Study questions on a minibinder for a BLUF domain-containing protein

The most distinctive residue of this site is an arginine on a helix of the target, a bacterial BLUF domain-containing protein. It offers a positive charge beside greasy and polar neighbours, and the binder, a 68-residue minibinder, has to answer all of them.

Target sequence: MGYTICYISKAKDDLTESQIEEIFNKTYTENSLKSITGILLHGMGNFFQILEGEKNHILPLYEENIKNDERHSDIFEVINKPKDTAIFANYRTHFNIIRTNEQLEDVKKYLREHEINTTTDKFQRLLNSFIL
Starting binder sequence: MSLEEELDMRLRRLFANGDNIELLEEEIKWLKEQIRKTEDEEERRFLAEMLEIVIEFYAFRLKKMAEQ

Modelled complex:
Amino acid sequence: MGYTICYISKAKDDLTESQIEEIFNKTYTENSLKSITGILLHGMGNFFQILEGEKNHILPLYEENIKNDERHSDIFEVINKPKDTAIFANYRTHFNIIRTNEQLEDVKKYLREHEINTTTDKFQRLLNSFIL
Amino acid sequence: MSLEEELDMRLRRLFANGDNIELLEEEIKWLKEQIRKTEDEEERRFLAEMLEIVIEFYAFRLKKMAEQ
Repeated sequence: MGYTICYISKAKDDLTESQIEEIFNKTYTENSLKSITGILLHGMGNFFQILEGEKNHILPLYEENIKNDERHSDIFEVINKPKDTAIFANYRTHFNIIRTNEQLEDVKKYLREHEINTTTDKFQRLLNSFIL
Repeated sequence: MSLEEELDMRLRRLFANGDNIELLEEEIKWLKEQIRKTEDEEERRFLAEMLEIVIEFYAFRLKKMAEQ
């Protein structure tokens, strides 16, 4: 059963660049090992994340770990539902950390080249609102 | 500036100022007016998508305020 979560959250005000890199590296490693695809970025004081994978991996990760993580608050869920397709499954073989505006443009290009539907439209709109 | 570019800027402003309830209310009013005015179905789809996001964010912020 495929599942997708997309959220925006307020990053803790005092996070240093080094602490954000620790978050990025751990997320990349752990999500990739669980076959979770999607993206994570940080910009303008917020985190933005898309998680795609098996429901039994996605929901525990989100409900138990992400929602309880003190490094962010005010988690605004844009998408939290079953999905038959993983949009980022063919983008890279791993979970994706987006660190630069160049990388963000690569993701936007990928989304433009894929099937247009309400989910990809939402992802593009939200991504266009970020500056890294 | 295209409509799409303006929507991106407006959404960016809203997320950067998430504590500003008055800004969210004004944005909802603006979006509803644009939807009423537009004759282009693709533009209406973009506006409706944006309005859905903004309304959900507004409800989220009201809930967070009530919890404090």

That arginine is the target's R125. In the starting design, E4 and D8 on the binder's helix 1 form salt bridges with it. Helix 1 also runs along the target's L126, N128 and S129, while helix 3 reaches the target's K122 and the strand residues D74, I75 and F76.

Structures and outcomes here are all computed, not measured: they are plausible predictions from a structural model, and whether any design really binds is unknown. The running best begins as the starting design, and each new design is compared with it.

In terms of binding, is the F15I variant an improvement or a regression over the running best? The binder's F15, on helix 1, packs against the target's I8 and L126.

Result: An improvement, by prediction, so F15I is carried forward. I15 makes only light contact with the target's I8, N46, L126 and S129, which does not itself explain the gain. Elsewhere, the binder's E56 gains a salt bridge with the target's K122, an attraction of opposite charges that may help.

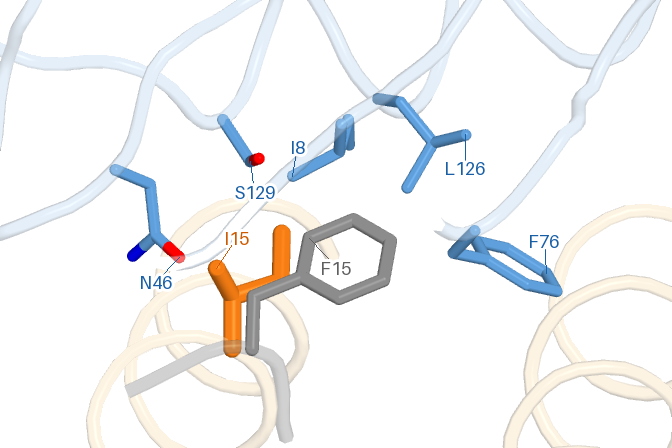
F15I in close-up, with the old side chain in gray, the new one in orange and the target's residues in blue, including I8, N46 and L126. Only one of the repeated predictions is pictured each time, with dashes for its possible hydrogen bonds; the text follows the consensus of the predictions, so the two can differ.

What is the net effect on binding when the running best is altered to give the F57L and R61V variant? Both residues are on the binder's helix 3: F57 packs on the target's F76, and R61 forms a salt bridge with the target's D74.

Result: A net loss in predicted binding; the running best stays. The binder settles in a different pose, and neither new side chain keeps a steady contact with the target. Valine cannot pair with the charge on D74, which may contribute, but the two mutations are not separated.

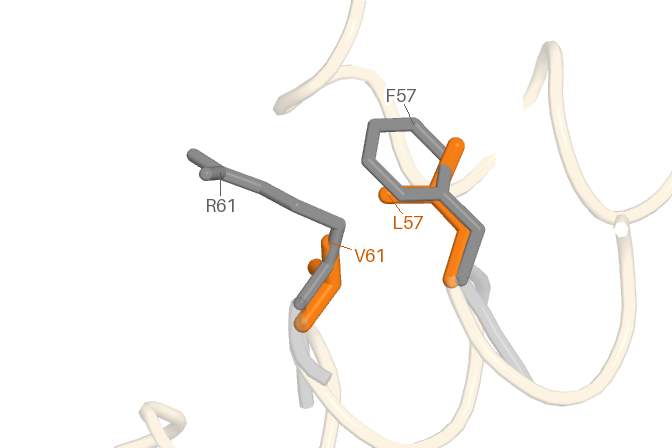
F57L and R61V in close-up, with the old binder laid onto the new pose and no target residue close enough to be drawn.

Is the effect of F60W on affinity positive, negative, or null? The binder's F60, on helix 3, packs on the target's D74, I75 and F76.

Result: Negative, and strongly so in the model; F60 is kept. Yet W60 still covers all three residues and adds a hydrogen bond to the backbone of I75, so its own contacts do not explain the drop. Elsewhere, the binder's D19 loses a salt bridge with the target's K10, and E56 no longer packs on F76; these losses may matter.

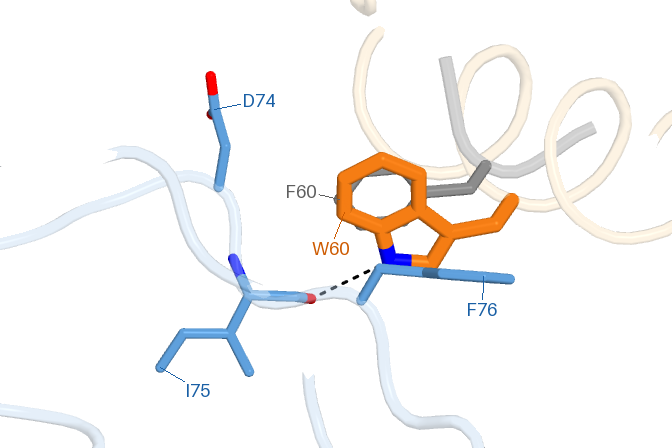
F60W in close-up, with the target's D74, I75 and F76.

How do E49G and F57M, made together, affect how well the binder recognises the target? On helix 3, the binder's E49 lies lightly against the target's T120 and R125, and F57 packs on the target's F76.

Result: Recognition improves, by a large predicted margin, and both mutations are carried forward. M57 still packs on F76, and G49 just grazes R125. The binder's I15 now packs on the target's M44 and N46, and its backbone hydrogen-bonds to N46. In exchange, E4 and D8 lose their salt bridges with R125, and L11 its packing there. The firmer seat of I15 may outweigh those losses, but neither mutation can be credited alone.

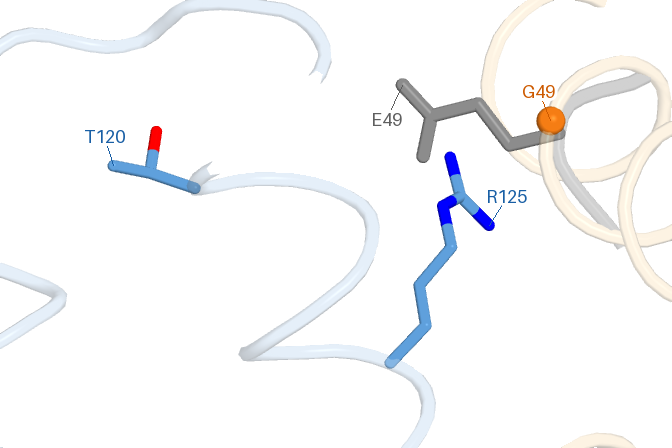
E49G in close-up, with the target's T120 and R125.

Could R12K with F60L give the binder a tighter hold on the target? The binder's R12, on helix 1, packs on the target's M44, S129 and I131 and hydrogen-bonds to the backbone of S129. F60 packs on D74, I75 and F76.

Result: No, a much looser hold is predicted, and the running best stays. The model finds no arrangement it trusts, so new contacts cannot be read. Lysine keeps the charge but can form fewer hydrogen bonds than arginine, and leucine lacks an aromatic ring; either could contribute.

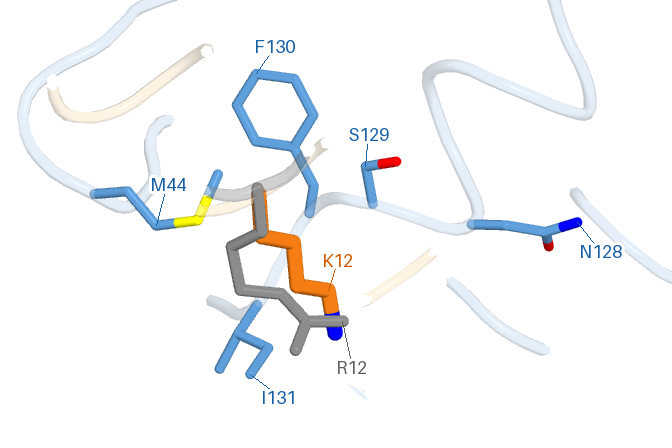
R12K in close-up, laid onto the earlier design's pose, with the target's M44, N128, S129, F130 and I131.

Does the G49E and K64F variant retain less affinity for the target than the running best? Both positions are on helix 3: the binder's G49 comes lightly against the target's R125, and K64 forms a salt bridge with D74.

Result: Yes, it retains far less in the prediction, and neither mutation is kept. The pose changes, and both side chains lose steady contact with the target. Phenylalanine cannot answer the negative charge of D74, a likely contributor, though G49E may share the blame.

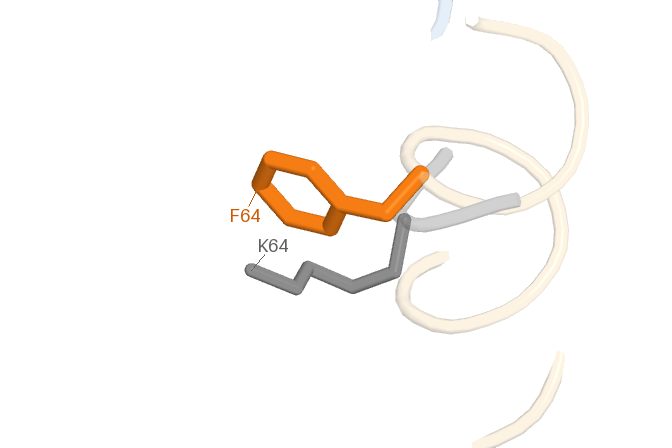
K64F in close-up, with the old binder laid onto the new pose and no target residue close enough to be drawn.

In terms of binding, is the D8A and D19F variant an improvement or a regression over the running best? The binder's D8, on helix 1, packs on the target's N128, while D19, in a loop, has no steady contact with the target.

Result: An improvement, the model predicts, and both mutations are carried forward. A8 still packs on N128, F19 now packs on the target's I8 and F76, and E4 gains a hydrogen bond to N128. I15 loses M44, and R61 its salt bridge with D74. The new greasy contact of F19 probably helps, but the pair was tried only together.

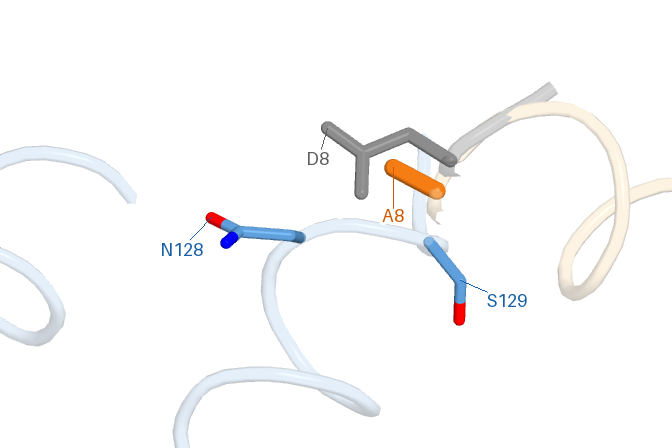
D8A in close-up, with the target's N128 and S129.

What is the net effect on binding when the running best is altered to give the A16E and L31G variant? The binder's A16, on helix 1, lightly meets the target's M44; L31, on helix 2, has no steady contact with the target.

Result: No net effect is predicted, and the running best stays. E16 packs on M44, and G31 remains clear of the target. The binder's L11 trades L126 and S129 for R125, while the backbone of I15 loses its hydrogen bond to N46. Gains and losses may roughly cancel.

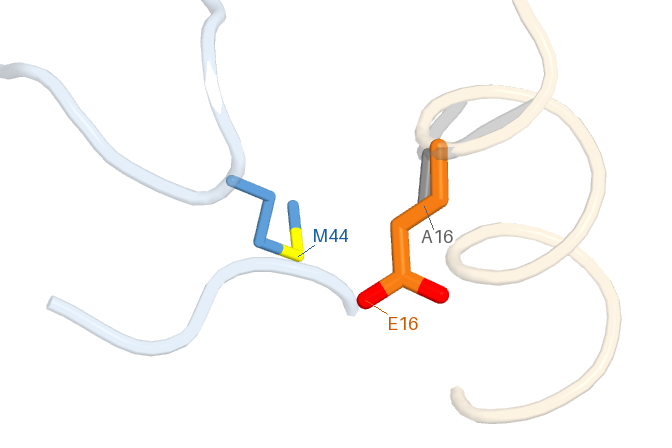
A16E in close-up, with the target's M44.

Is the effect of I15V and I53Y on affinity positive, negative, or null? The binder's I15 packs on the target's I8, N46 and F130, and its backbone hydrogen-bonds to N46. On helix 3, I53 packs on K122 and R125.

Result: Negative, and strongly so by prediction; both isoleucines are kept. The model gives no reliable placement, so there are no new contacts to interpret. Valine is smaller than isoleucine and tyrosine is bulkier and more polar; which change matters is unclear.

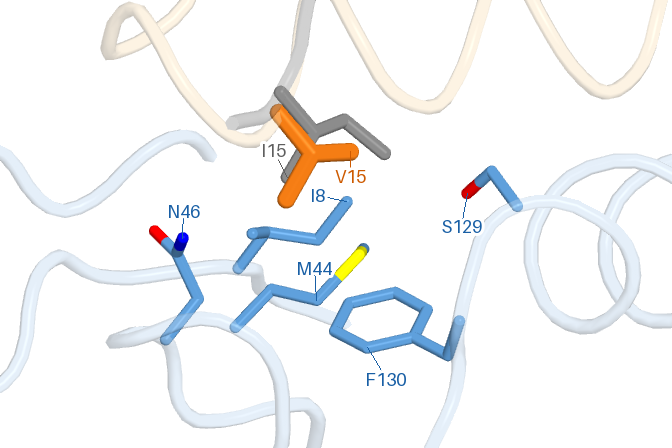
I15V in close-up, with the target's I8, M44, N46, S129 and F130.

How do I15D and R45Q affect how well the binder recognises the target? I15 has the contacts just described, and the binder's R45, on helix 3, only skims the target's R125.

Result: Recognition suffers badly in the prediction, and the running best stays. Again no pose is trustworthy. A charged aspartate is poorly suited to a place beside greasy I8 and F130, a likely cause, although R45Q is not ruled out.

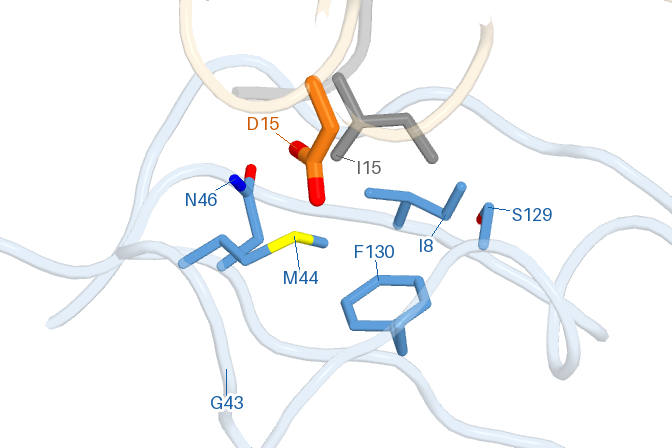
I15D in close-up, laid onto the earlier design's pose, with the target's I8, G43, M44, N46, S129 and F130.

Could E4V with M50L give the binder a tighter hold on the target? The binder's E4, on helix 1, hydrogen-bonds to the target's N128, and M50, on helix 3, rests lightly near R125.

Result: No, a looser hold is predicted, and neither mutation is kept. V4 has no steady contact with the target, and L50 sits as lightly as M50 did. I15 gains M44, but A8 stops packing on N128 and R12 loses its hydrogen bond to the N128 backbone. Valine's side chain cannot hydrogen-bond, which may explain part of the loss.

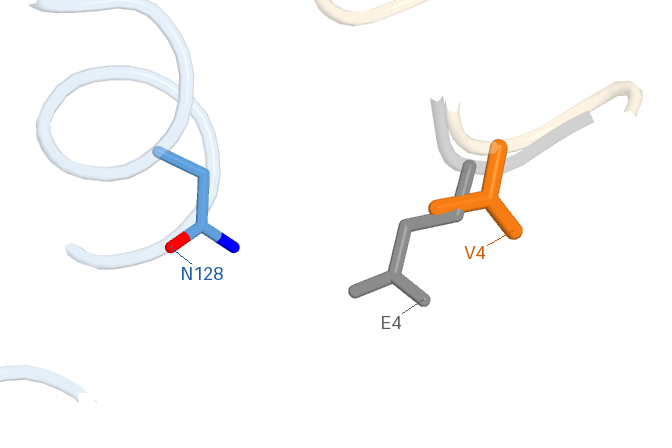
E4V in close-up, with the target's N128.

Does the I15P and F19K variant retain less affinity for the target than the running best? I15 packs on the target's I8, N46 and F130, with its backbone bonded to N46; the binder's F19 packs on I8 and F76.

Result: Yes, far less is predicted, and the running best stays. The pose changes, and neither new residue holds a steady contact with the target. Proline tends to disrupt a helix, a plausible cause here, but F19K also gives up a greasy contact.

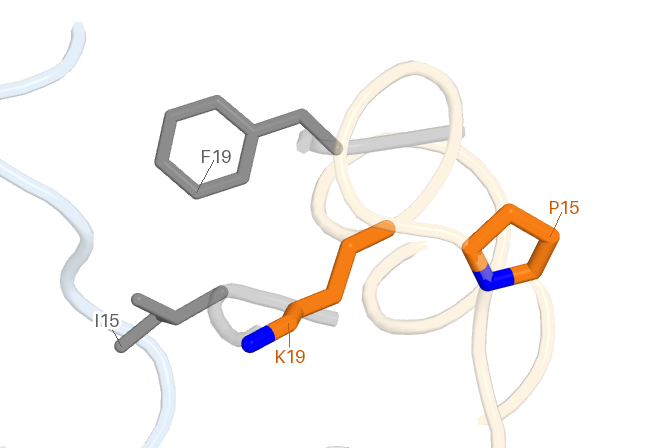
I15P and F19K in close-up, with the old binder laid onto the new pose and no target residue close enough to be drawn.

In terms of binding, is the R12T and F60Y variant an improvement or a regression over the running best? The binder's R12 packs on the target's M44, S129 and I131 and hydrogen-bonds to the backbones of N128 and S129. F60 packs on D74, I75 and F76.

Result: A regression, and a large one by prediction; R12 and F60 are kept. T12 reaches only M44 and the S129 backbone. Y60 hydrogen-bonds to the I75 backbone but packs only on F76. E56 loses F76, and K64 its salt bridge with D74. Threonine is probably too short to replace arginine, though the share of F60Y is unknown.

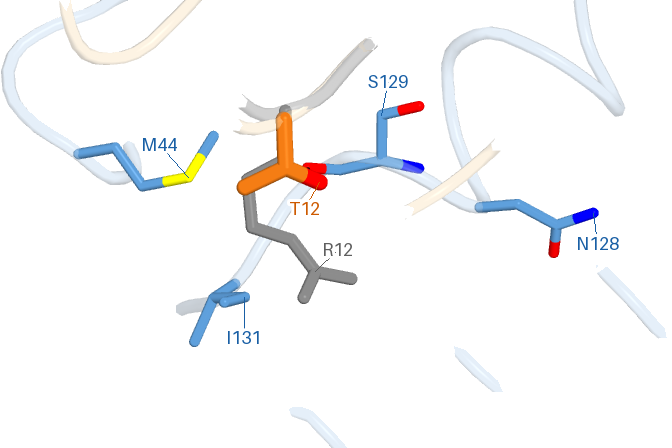
R12T in close-up, with the target's M44, N128, S129 and I131.

What is the net effect on binding when the running best is altered to give the I15M and G49S variant? I15 packs on the target's I8, N46 and F130 and has its backbone bond to N46, while G49 lightly touches R125.

Result: No net effect in the model, so the running best stays. M15 packs on I8, S129 and F130; S49 packs on the target's D121 and hydrogen-bonds to R125. E4 gains a salt bridge with R125, and R45 packs on I116 and D121. Against that, the backbone of the binder's F46 loses its hydrogen bond to R125, and E56 loses both F76 and K122. The exchanges may balance.

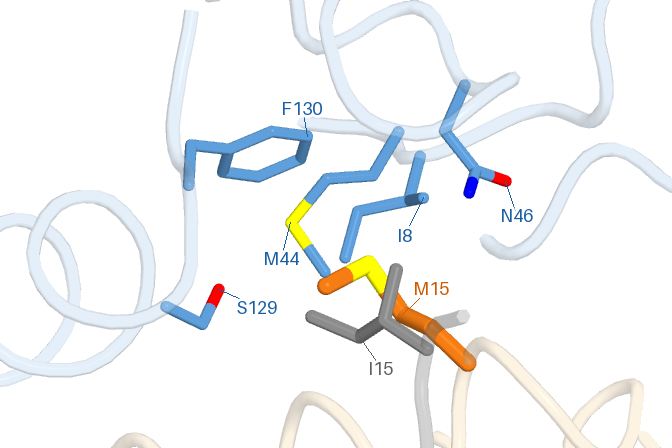
I15M in close-up, with the target's I8, M44, N46, S129 and F130.

Is the effect of M50N and F60W on affinity positive, negative, or null? The binder's M50 lightly touches the target's R125, and F60 packs on D74, I75 and F76.

Result: Positive, by prediction, and both mutations are carried forward. N50 hydrogen-bonds to R125. W60 keeps all three of F60's contacts and adds a hydrogen bond to the I75 backbone. E52 gains a salt bridge with K122, and L11 swaps L126 and S129 for R125, while F46 stops packing on R125. F60W alone fared far worse in an earlier background, so the benefit may depend on N50, on the other accumulated mutations, or on both.

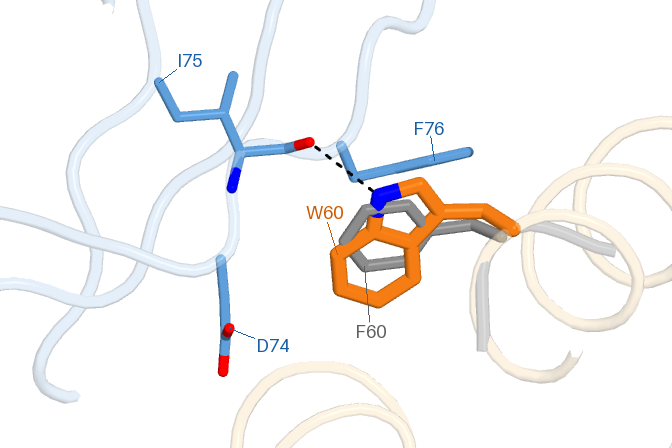
F60W in close-up, with the target's D74, I75 and F76.

How do A8T and F19R affect how well the binder recognises the target? The binder's A8 packs on the target's N128, and F19 packs on I8 and F76.

Result: Recognition looks essentially the same in the prediction, and the running best stays. T8 still packs on N128. R19 gives up I8 and F76 but hydrogen-bonds to N46 and to the backbone of D74. I15 and A16 gain M44, and I53 gains L126. New polar contacts may make up for the lost greasy ones.

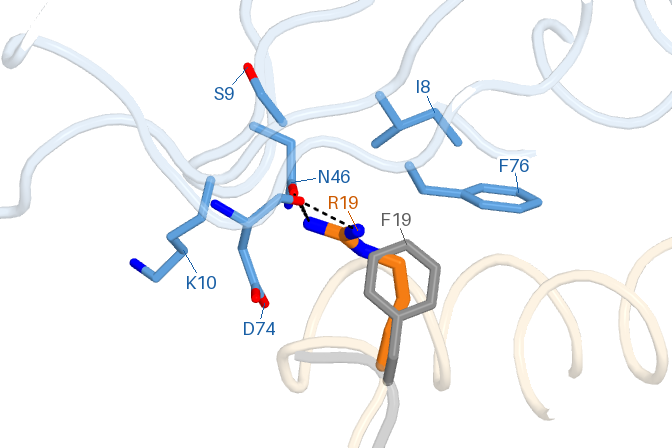
F19R in close-up, with the target's I8, N46, D74 and F76 among the residues drawn.

The overall best is therefore the design that took on M50N and F60W. It also carries D8A, F15I, D19F, E49G and F57M, and is predicted to bind far better than the starting design.

Final binder sequence: MSLEEELAMRLRRLIANGFNIELLEEEIKWLKEQIRKTEDEEERRFLAGNLEIVIEMYAWRLKKMAEQ

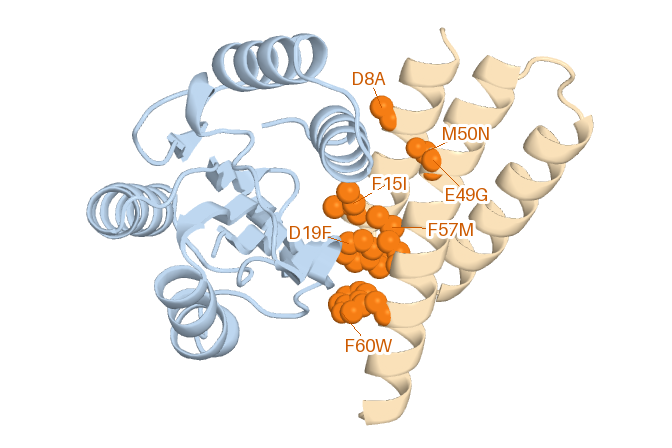
The whole final complex, with the target in pale blue, the binder in pale orange and the side chains that differ from the start as orange spheres.

What does this target want from a binder? On helix 1, the predictions favor arginine at position 12, which packs on M44, S129 and I131 and bonds to the target's backbone; lysine and threonine both came out far worse, though each arrived with a change at F60. Position 15 favors a greasy, flexible side chain: isoleucine does well and methionine holds level, while valine, aspartate and proline fell far behind, always with a partner mutation. E4 seems worth keeping for its polar contact with N128.

On helix 3, position 60 favors a large aromatic over D74, I75 and F76, with tryptophan helping only in the later background. Methionine at 57 suits F76, N50 offers R125 a hydrogen bond, and E52 and E56 suit the positive K122. A positive charge at 64 suits D74. In the loop, position 19 accepts either phenylalanine or arginine.

The predictions advise against a charge or a proline at 15 and against losing the positive charge at 64. They also give reason for caution about restoring glutamate at 49, although that was tested only alongside K64F.